# Mutating a nanobody against ribosome-binding factor A

The target is ribosome-binding factor A from Nitrospirota.

Target sequence: MSFAVQEYKRTNRIGDQIKMEVADILTTKIRDPRIGFVTVTSVEVSDDLKHAKIFVTVQKDQDAKQAFMGLRKATGFVRAELSRRLQIRRVPEVAFLPDESTEKISHILDLLDRIEKEKR

Starting nanobody, numbered sequentially along the chain: QVQLQESGGGLVQAGGSLTLSCAVSGLISSLGFTGWFRQAPGKEREFVAAIRARRGNTYYTDSVKGRFTISRDNAKNTVFLQMNSLKPEDTAVYYCAAIFKFYNLVTGLKIELEYWGQGTQVTVSS

Predicted complex (target, then binder):
Amino acid sequence: MSFAVQEYKRTNRIGDQIKMEVADILTTKIRDPRIGFVTVTSVEVSDDLKHAKIFVTVQKDQDAKQAFMGLRKATGFVRAELSRRLQIRRVPEVAFLPDESTEKISHILDLLDRIEKEKR
Amino acid sequence: QVQLQESGGGLVQAGGSLTLSCAVSGLISSLGFTGWFRQAPGKEREFVAAIRARRGNTYYTDSVKGRFTISRDNAKNTVFLQMNSLKPEDTAVYYCAAIFKFYNLVTGLKIELEYWGQGTQVTVSS
């Protein structure tokens, strides 16, 4: 209770910044077509700030294995770019992981886009 | 840094009205959607309403059509949910959510970022 609203942890702030910067890095600096269309749903930074888990969903009509191969290949570059952009002493190791959660905004947006296209 | 700040929740009698607000800061030029979701105790979070940032198209779940209206203040990047004719089954924590969209025109790569607010409680008493 007292921790969620007022006491936004430093790791959450770093995670939010990483989330923003990763979107820009992937869209402007990465040329791997395997990644395609992905949604970054959350970033979790370990308490010691050494690791960052970037949770991703991949568009359902896309080869998820190829997308994660592309993301995995990009991790070194992404970390290097983060070190240039973040104002922190040590940049976390980065890993892209599938988001296994069941309720996602991306599923709802797919429905809304389908409804608009069909004009129901 | 992106922030979604909800306000306007509270206790209201059945048949009453409430207006929720969600102020969005950061990445405004990339904002694609803002919307509302709700979660009642013991239930899964469900979609309520959404508005497309550029075109302003609105979408509603069936149970709130005609009673709820989503709108946006052009000047302040604030999205409102006007809730009228409230029923006890509308009782829930209401979450603002946003999708930010990024494109690479050369590669066709598309990245979306998903953000959630902290939630605001709405309680409708009978």
């Amino acid at each position: 209770m007292s921790f969620a609203v007022q006491e936004y942890k430093r790791t959450n702030r770093i995670g939010d910044q990483i989330k923003m910067e990763v979107a820009d890095i992937l869209t402007t600096k990465i040329r791997d077509p395997r990644i395609g269309f992905v949604t970054v749903t959350s970033v979790e930074v370990s308490d010691d700030l050494k690791h960052a888990k970037i949770f991703v969903t991949v568009q359902k009509d896309q080869d998820a294995k190829q997308a994660f191969m592309g993301l995995r290949k990009a991790t070194g570059f992404v970390r290097a770019e983060l070190s240039r952009r973040l104002q922190i002493r040590r940049v976390p190791e980065v890993a892209f992981l599938p988001d296994e959660s069941t309720e996602k905004i991306s599923h709802i947006l797919d429905l809304l886009d389908r409804i608009e296209k069909e004009k129901r | 840094q992106v922030q979604l700040q909800e306000s306007g929740g509270g206790l209201v009698q059945a048949g009453g009205s409430l207006t929720l607000s969600c102020a969005v800061s950061g990445l405004i030029s990339s904002l694609g959607f803002t919307g509302w979701f709700r979660q009642a105790p013991g239930k899964e979070r469900e979609f309520v309403a959404a508005i497309r940032a550029r075109r302003g198209n609105t979408y509603y779940t069936d149970s709130v059509k005609g009673r709820f209206t989503i709108s946006r203040d052009n000047a302040k990047n604030t999205v409102f949910l006007q809730m009228n004719s409230l029923k006890p089954e509308d009782t829930a924590v209401y979450y603002c959510a946003a999708i930010f969209k990024f494109y690479n025109l050369v590669t066709g790569l598309k990245i979306e970022l998903e953000y959630w607010g902290q939630g605001t409680q709405v309680t409708v008493s009978s």

All structures and outcomes here are computed predictions, and none has been confirmed by experiment.

## L109S+K110G+E112K

The L109S+K110G+E112K variant is a keeper, predicted to bind better than the starting design. These residues lie in a stretch of CDR3 that pairs, backbone to backbone, with a target strand. Ser109 trades leucine's contacts with target Thr27 and Ile35 for a hydrogen bond to the backbone of target Gly36. Gly110 keeps the pairing but no longer touches target Phe37.

Lys112 forms salt bridges with target Asp110 and Asp113, which glutamate cannot do. That charge match plausibly helps, though the three mutations share the credit. This variant becomes the parent.

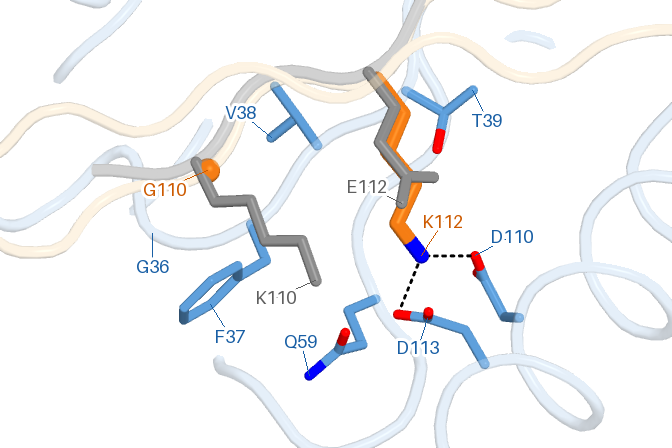
E112K and K110G near target Phe37, Asp110 and Asp113, with old side chains gray, new ones orange and target residues blue. Only one of the repeated predictions is pictured each time, with dashes for its possible hydrogen bonds; the discussion ignores those that don't recur across predictions.

## K101H+E114Y

Carrying K101H+E114Y, the binder is severely impaired in predicted binding, so the parent stays. In the parent's CDR3, Lys101 forms a salt bridge with target Asp113, and Glu114 hydrogen-bonds to target Ser106. The variant cannot be placed reliably on the target, leaving no new contacts to explain the loss.

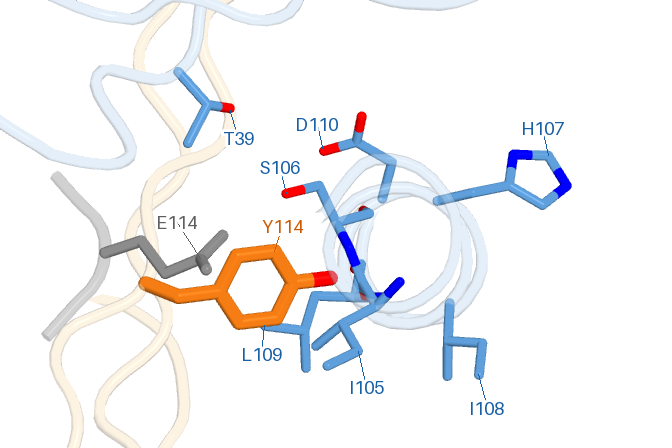
E114Y laid onto the parent's pose, near target Thr39, Ser106 and Leu109.

## E114L

I'd call E114L a winner for predicted binding, and it becomes the parent. Leu114 gives up the hydrogen bond to target Ser106 but keeps its backbone bonds to target Lys19 and Val40 and its contact with Thr41. Elsewhere, binder Arg52 gains bonds to target Leu112 and Asp113. An uncharged side chain may sit more comfortably than glutamate between the target's strand and its acidic helix.

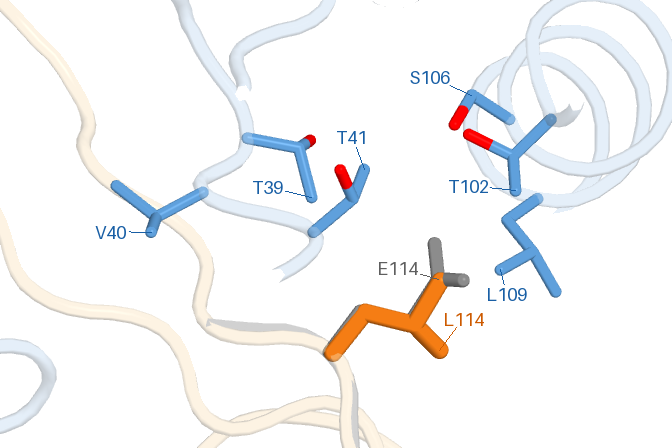
E114L among target Thr39, Thr41, Ser106 and Leu109.

## L105I

In the model, L105I renders the binder about as sticky as the parent, and it is not kept. Either side chain at this CDR3 position only grazes target Thr27. Binder Arg52 loses its new bonds at no evident cost, which suggests they matter little.

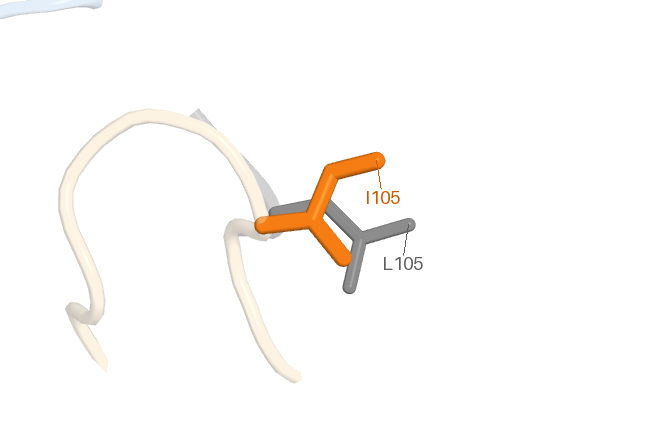
L105I, with no target residue close enough to draw.

## S109F

According to the prediction, the S109F variant binds worse than the parent, so serine stays. The ring lies against target Pro33, Gly36 and Phe37, but target Gly36 loses its hydrogen bonds to both the serine and binder Gly110. The extra packing apparently cannot pay for fraying the end of the strand pairing.

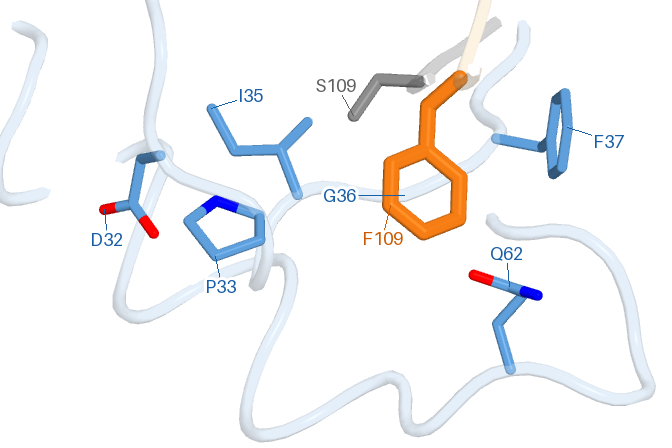
S109F beside target Pro33, Gly36 and Phe37.

## F33Y+S109I+K112L

With F33Y+S109I+K112L, predicted affinity falls far below the parent's, and the variant is dropped. In CDR1, Tyr33 exchanges packing against target Leu109 and Leu112 for a hydrogen bond to Glu116. Binder Ile109 touches target Thr27, Ile30 and Ile35 but lacks serine's bond to Gly36. The binder's new Leu112 keeps the strand pairing while forfeiting both salt bridges. Any of these trades could contribute.

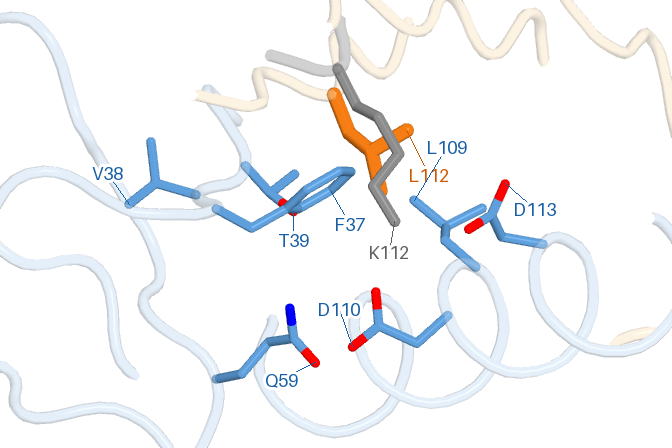
K112L near target Thr39, Leu109, Asp110 and Asp113.

## T107P+G108A+I111T

The T107P+G108A+I111T variant is one to drop, predicted to bind far worse than the parent. In CDR3, Pro107 holds on to target Arg31 but loses Pro33, while position 108 remains peripheral. Binder Ile111 nestles against Ala23, Leu26 and Thr27 on a target helix, whereas threonine hydrogen-bonds to Thr27 and loses Leu26.

A smaller, polar residue probably suits this greasy patch poorly. Proline and alanine may also reshape the loop, since binder Asn104 loses its bonds to the target backbone.

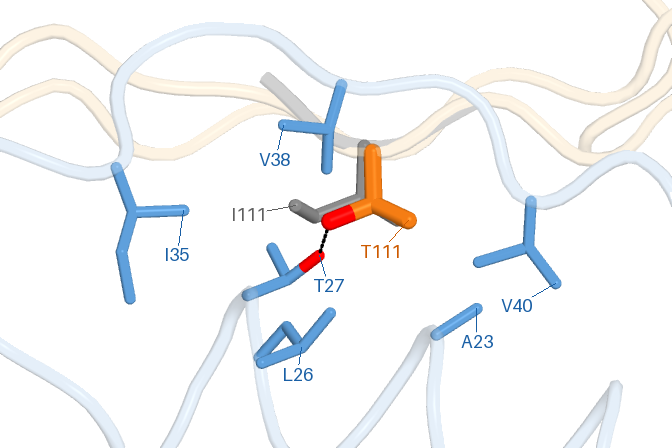
I111T facing target Ala23, Leu26 and Thr27.

## F33L+Y59R

Carrying F33L+Y59R, the binder improves in predicted binding and becomes the parent. Leu33 keeps phenylalanine's contact with target Leu112 but lets go of Leu109. In CDR2, Arg59 also rests on target Leu112, without tyrosine's hydrogen bond to Glu116. These contacts don't explain the gain, and neither mutation can claim it alone.

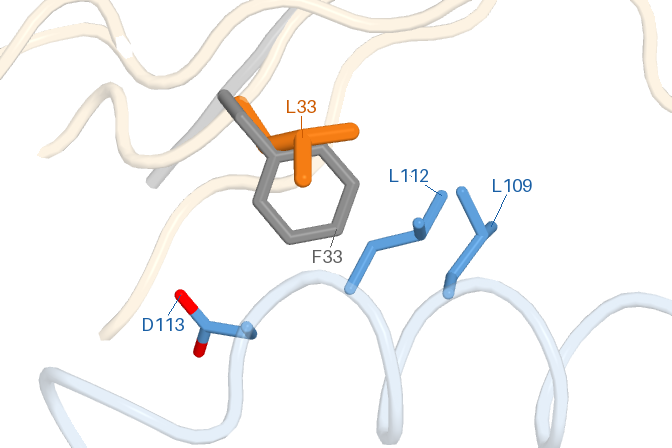
F33L beside target Leu109, Leu112 and Asp113.

## R59Y+Y103K+K112L

I'd call R59Y+Y103K+K112L a loser for predicted binding, so the parent stands. The binder shifts on the target, with Tyr59 meeting target Leu111 instead of Leu112 and framework Glu44 losing its salt bridge to target Lys104. Position 103 in CDR3 makes little contact either way. K112L again removes the bridges to target Asp110 and Asp113, making it a suspect, though it is not isolated here.

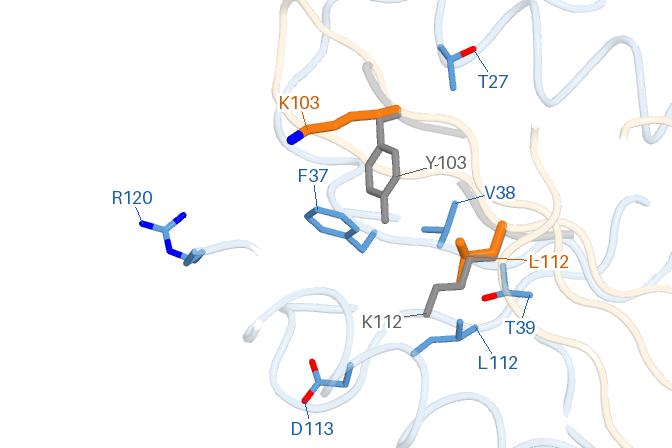
K112L and Y103K with target Thr27, Thr39, Leu112 and Asp113.

## G32F+L33Y+K101R

G32F+L33Y+K101R renders the binder less sticky than the parent in the model, and it is set aside. In CDR1, Phe32 reaches target Asp113, and Tyr33 stays on target Leu112. Arg101 keeps the salt bridge to target Asp113, loses the one to Glu116 and approaches the positive Arg120.

Binder Lys112 also loses its bridge to target Asp110, and framework Phe37 and Phe47 lose contacts with that helix. The bulkier residues may be disturbing the fit.

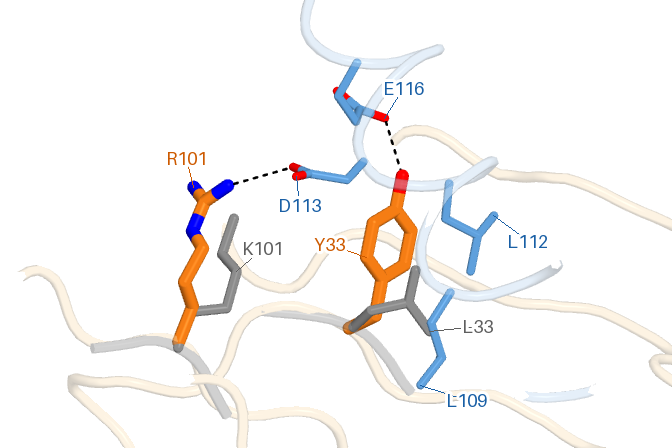
K101R and L33Y near target Leu112, Asp113 and Glu116.

## G110D

According to the prediction, the G110D variant binds far worse than the parent, so glycine stays. Binder Gly110 makes backbone hydrogen bonds with target Gly36 and Val38, but with aspartate no trustworthy arrangement emerges. One possibility is that a short, negative side chain is hard to accommodate so close to the target's backbone carbonyls.

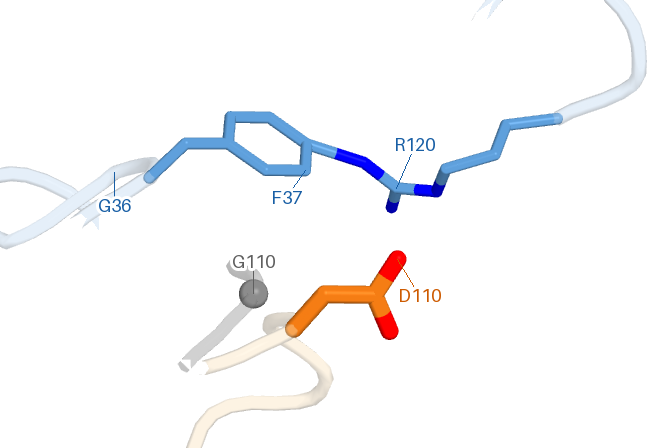
G110D laid onto the parent's pose, near target Gly36, Phe37 and Arg120.

## G32R+K101N+L113Y

With G32R+K101N+L113Y, computed affinity drops steeply, and the parent is retained. In the parent, Gly32 hardly reaches the target, Lys101 pairs with target Asp113 and Glu116, and Leu113 fits among target Lys19, Ala23 and Val40. Tyrosine might overfill that space, but the variant's placement is too uncertain to say.

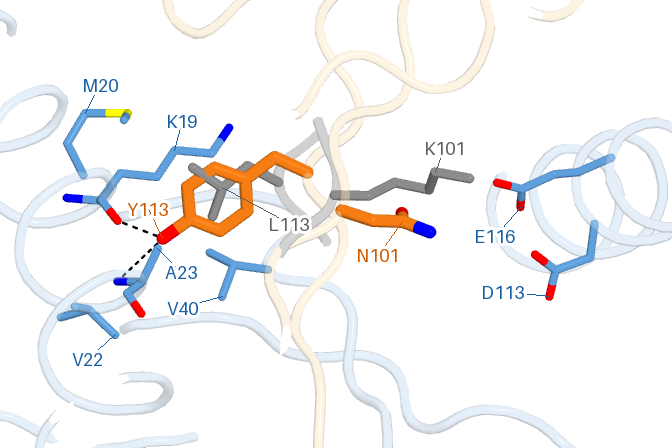
L113Y and K101N with target Lys19, Ala23, Val40, Asp113 and Glu116.

## Y115W

The Y115W variant brings no real gain or loss in predicted binding and is not kept. At the end of CDR3, tyrosine leans on target Lys19, while tryptophan also covers Asp16 and Met20. Touching more of the target is not automatically an improvement.

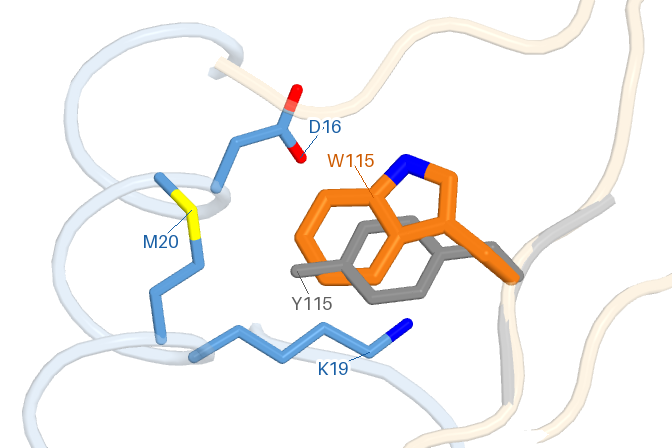
Y115W against target Asp16, Lys19 and Met20.

## K101E+Y103P+G110K

Carrying K101E+Y103P+G110K, the binder is essentially unchanged in predicted binding, so the parent remains. Glu101 replaces lysine's salt bridges with a like charge near target Asp113, and Pro103 stays marginal. Lys110 preserves the backbone pairing and adds contact with target Phe37.

Either the bridges from binder Lys101 are dispensable or another mutation offsets their loss. Position 110 evidently has room for a side chain, so aspartate's problem is unlikely to be size alone.

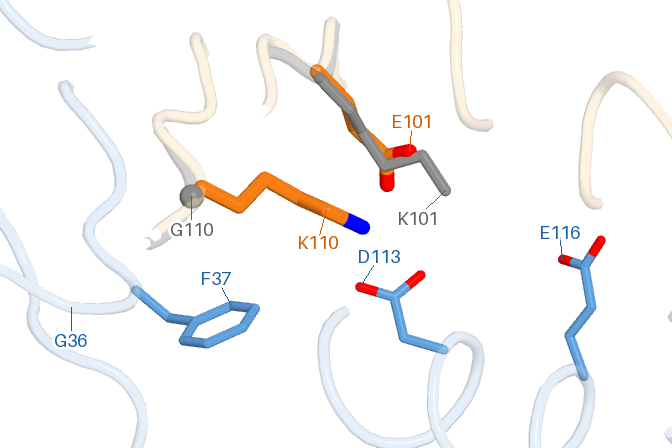
G110K and K101E near target Gly36, Phe37, Asp113 and Glu116.

## R59A+Y103V

I'd call R59A+Y103V neutral for predicted binding, and it is not carried forward. Ala59 gives up most of arginine's contact with target Leu112, while Val103, like tyrosine, only brushes target Thr27. Neither original side chain seems essential.

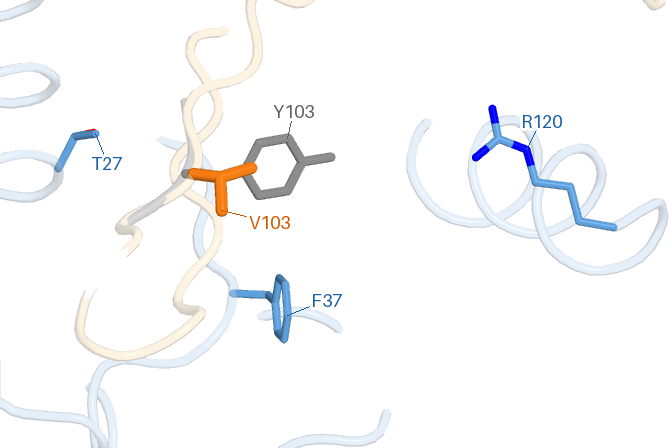
Y103V with target Thr27, Phe37 and Arg120.

## The resulting design

The best design carries F33L+Y59R+L109S+K110G+E112K+E114L and is predicted to bind far better than the start, with a confidently modelled interface.

Final sequence: QVQLQESGGGLVQAGGSLTLSCAVSGLISSLGLTGWFRQAPGKEREFVAAIRARRGNTRYTDSVKGRFTISRDNAKNTVFLQMNSLKPEDTAVYYCAAIFKFYNLVTGSGIKLLYWGQGTQVTVSS

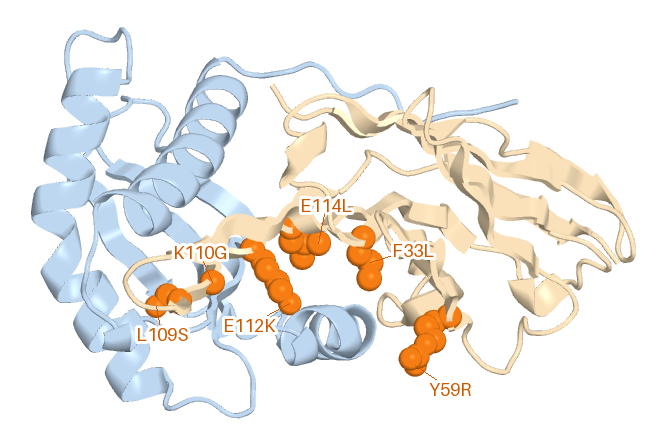
The final complex, with the target pale blue, the binder pale orange and side chains that differ from the start as orange spheres.

## What this target wants

The predictions favor a CDR3 whose residues 110, 112 and 114 pair through their backbones with target Gly36, Val38 and Val40. Between them, hydrophobic Ile111 and Leu113 face the target helix around Ala23. The preferred binder has a small hydrogen-bonding serine at 109, glycine or perhaps lysine at 110, a positive lysine at 112 facing target Asp110 and Asp113, and leucine rather than glutamate at 114.

The target helix running through Ile105 and Leu112 is covered by binder Leu33 and the framework aromatics Phe37, Phe47 and Trp116. Binder positions 59, 103, 105 and 115 appear more forgiving.

The clearest things to avoid are aspartate at binder position 110 and phenylalanine at 109, each predicted to weaken binding on its own. Threonine at 111, leucine at 112 and tyrosine at 33, 113 or 114 also look unfavorable, although that evidence comes only from combined mutations.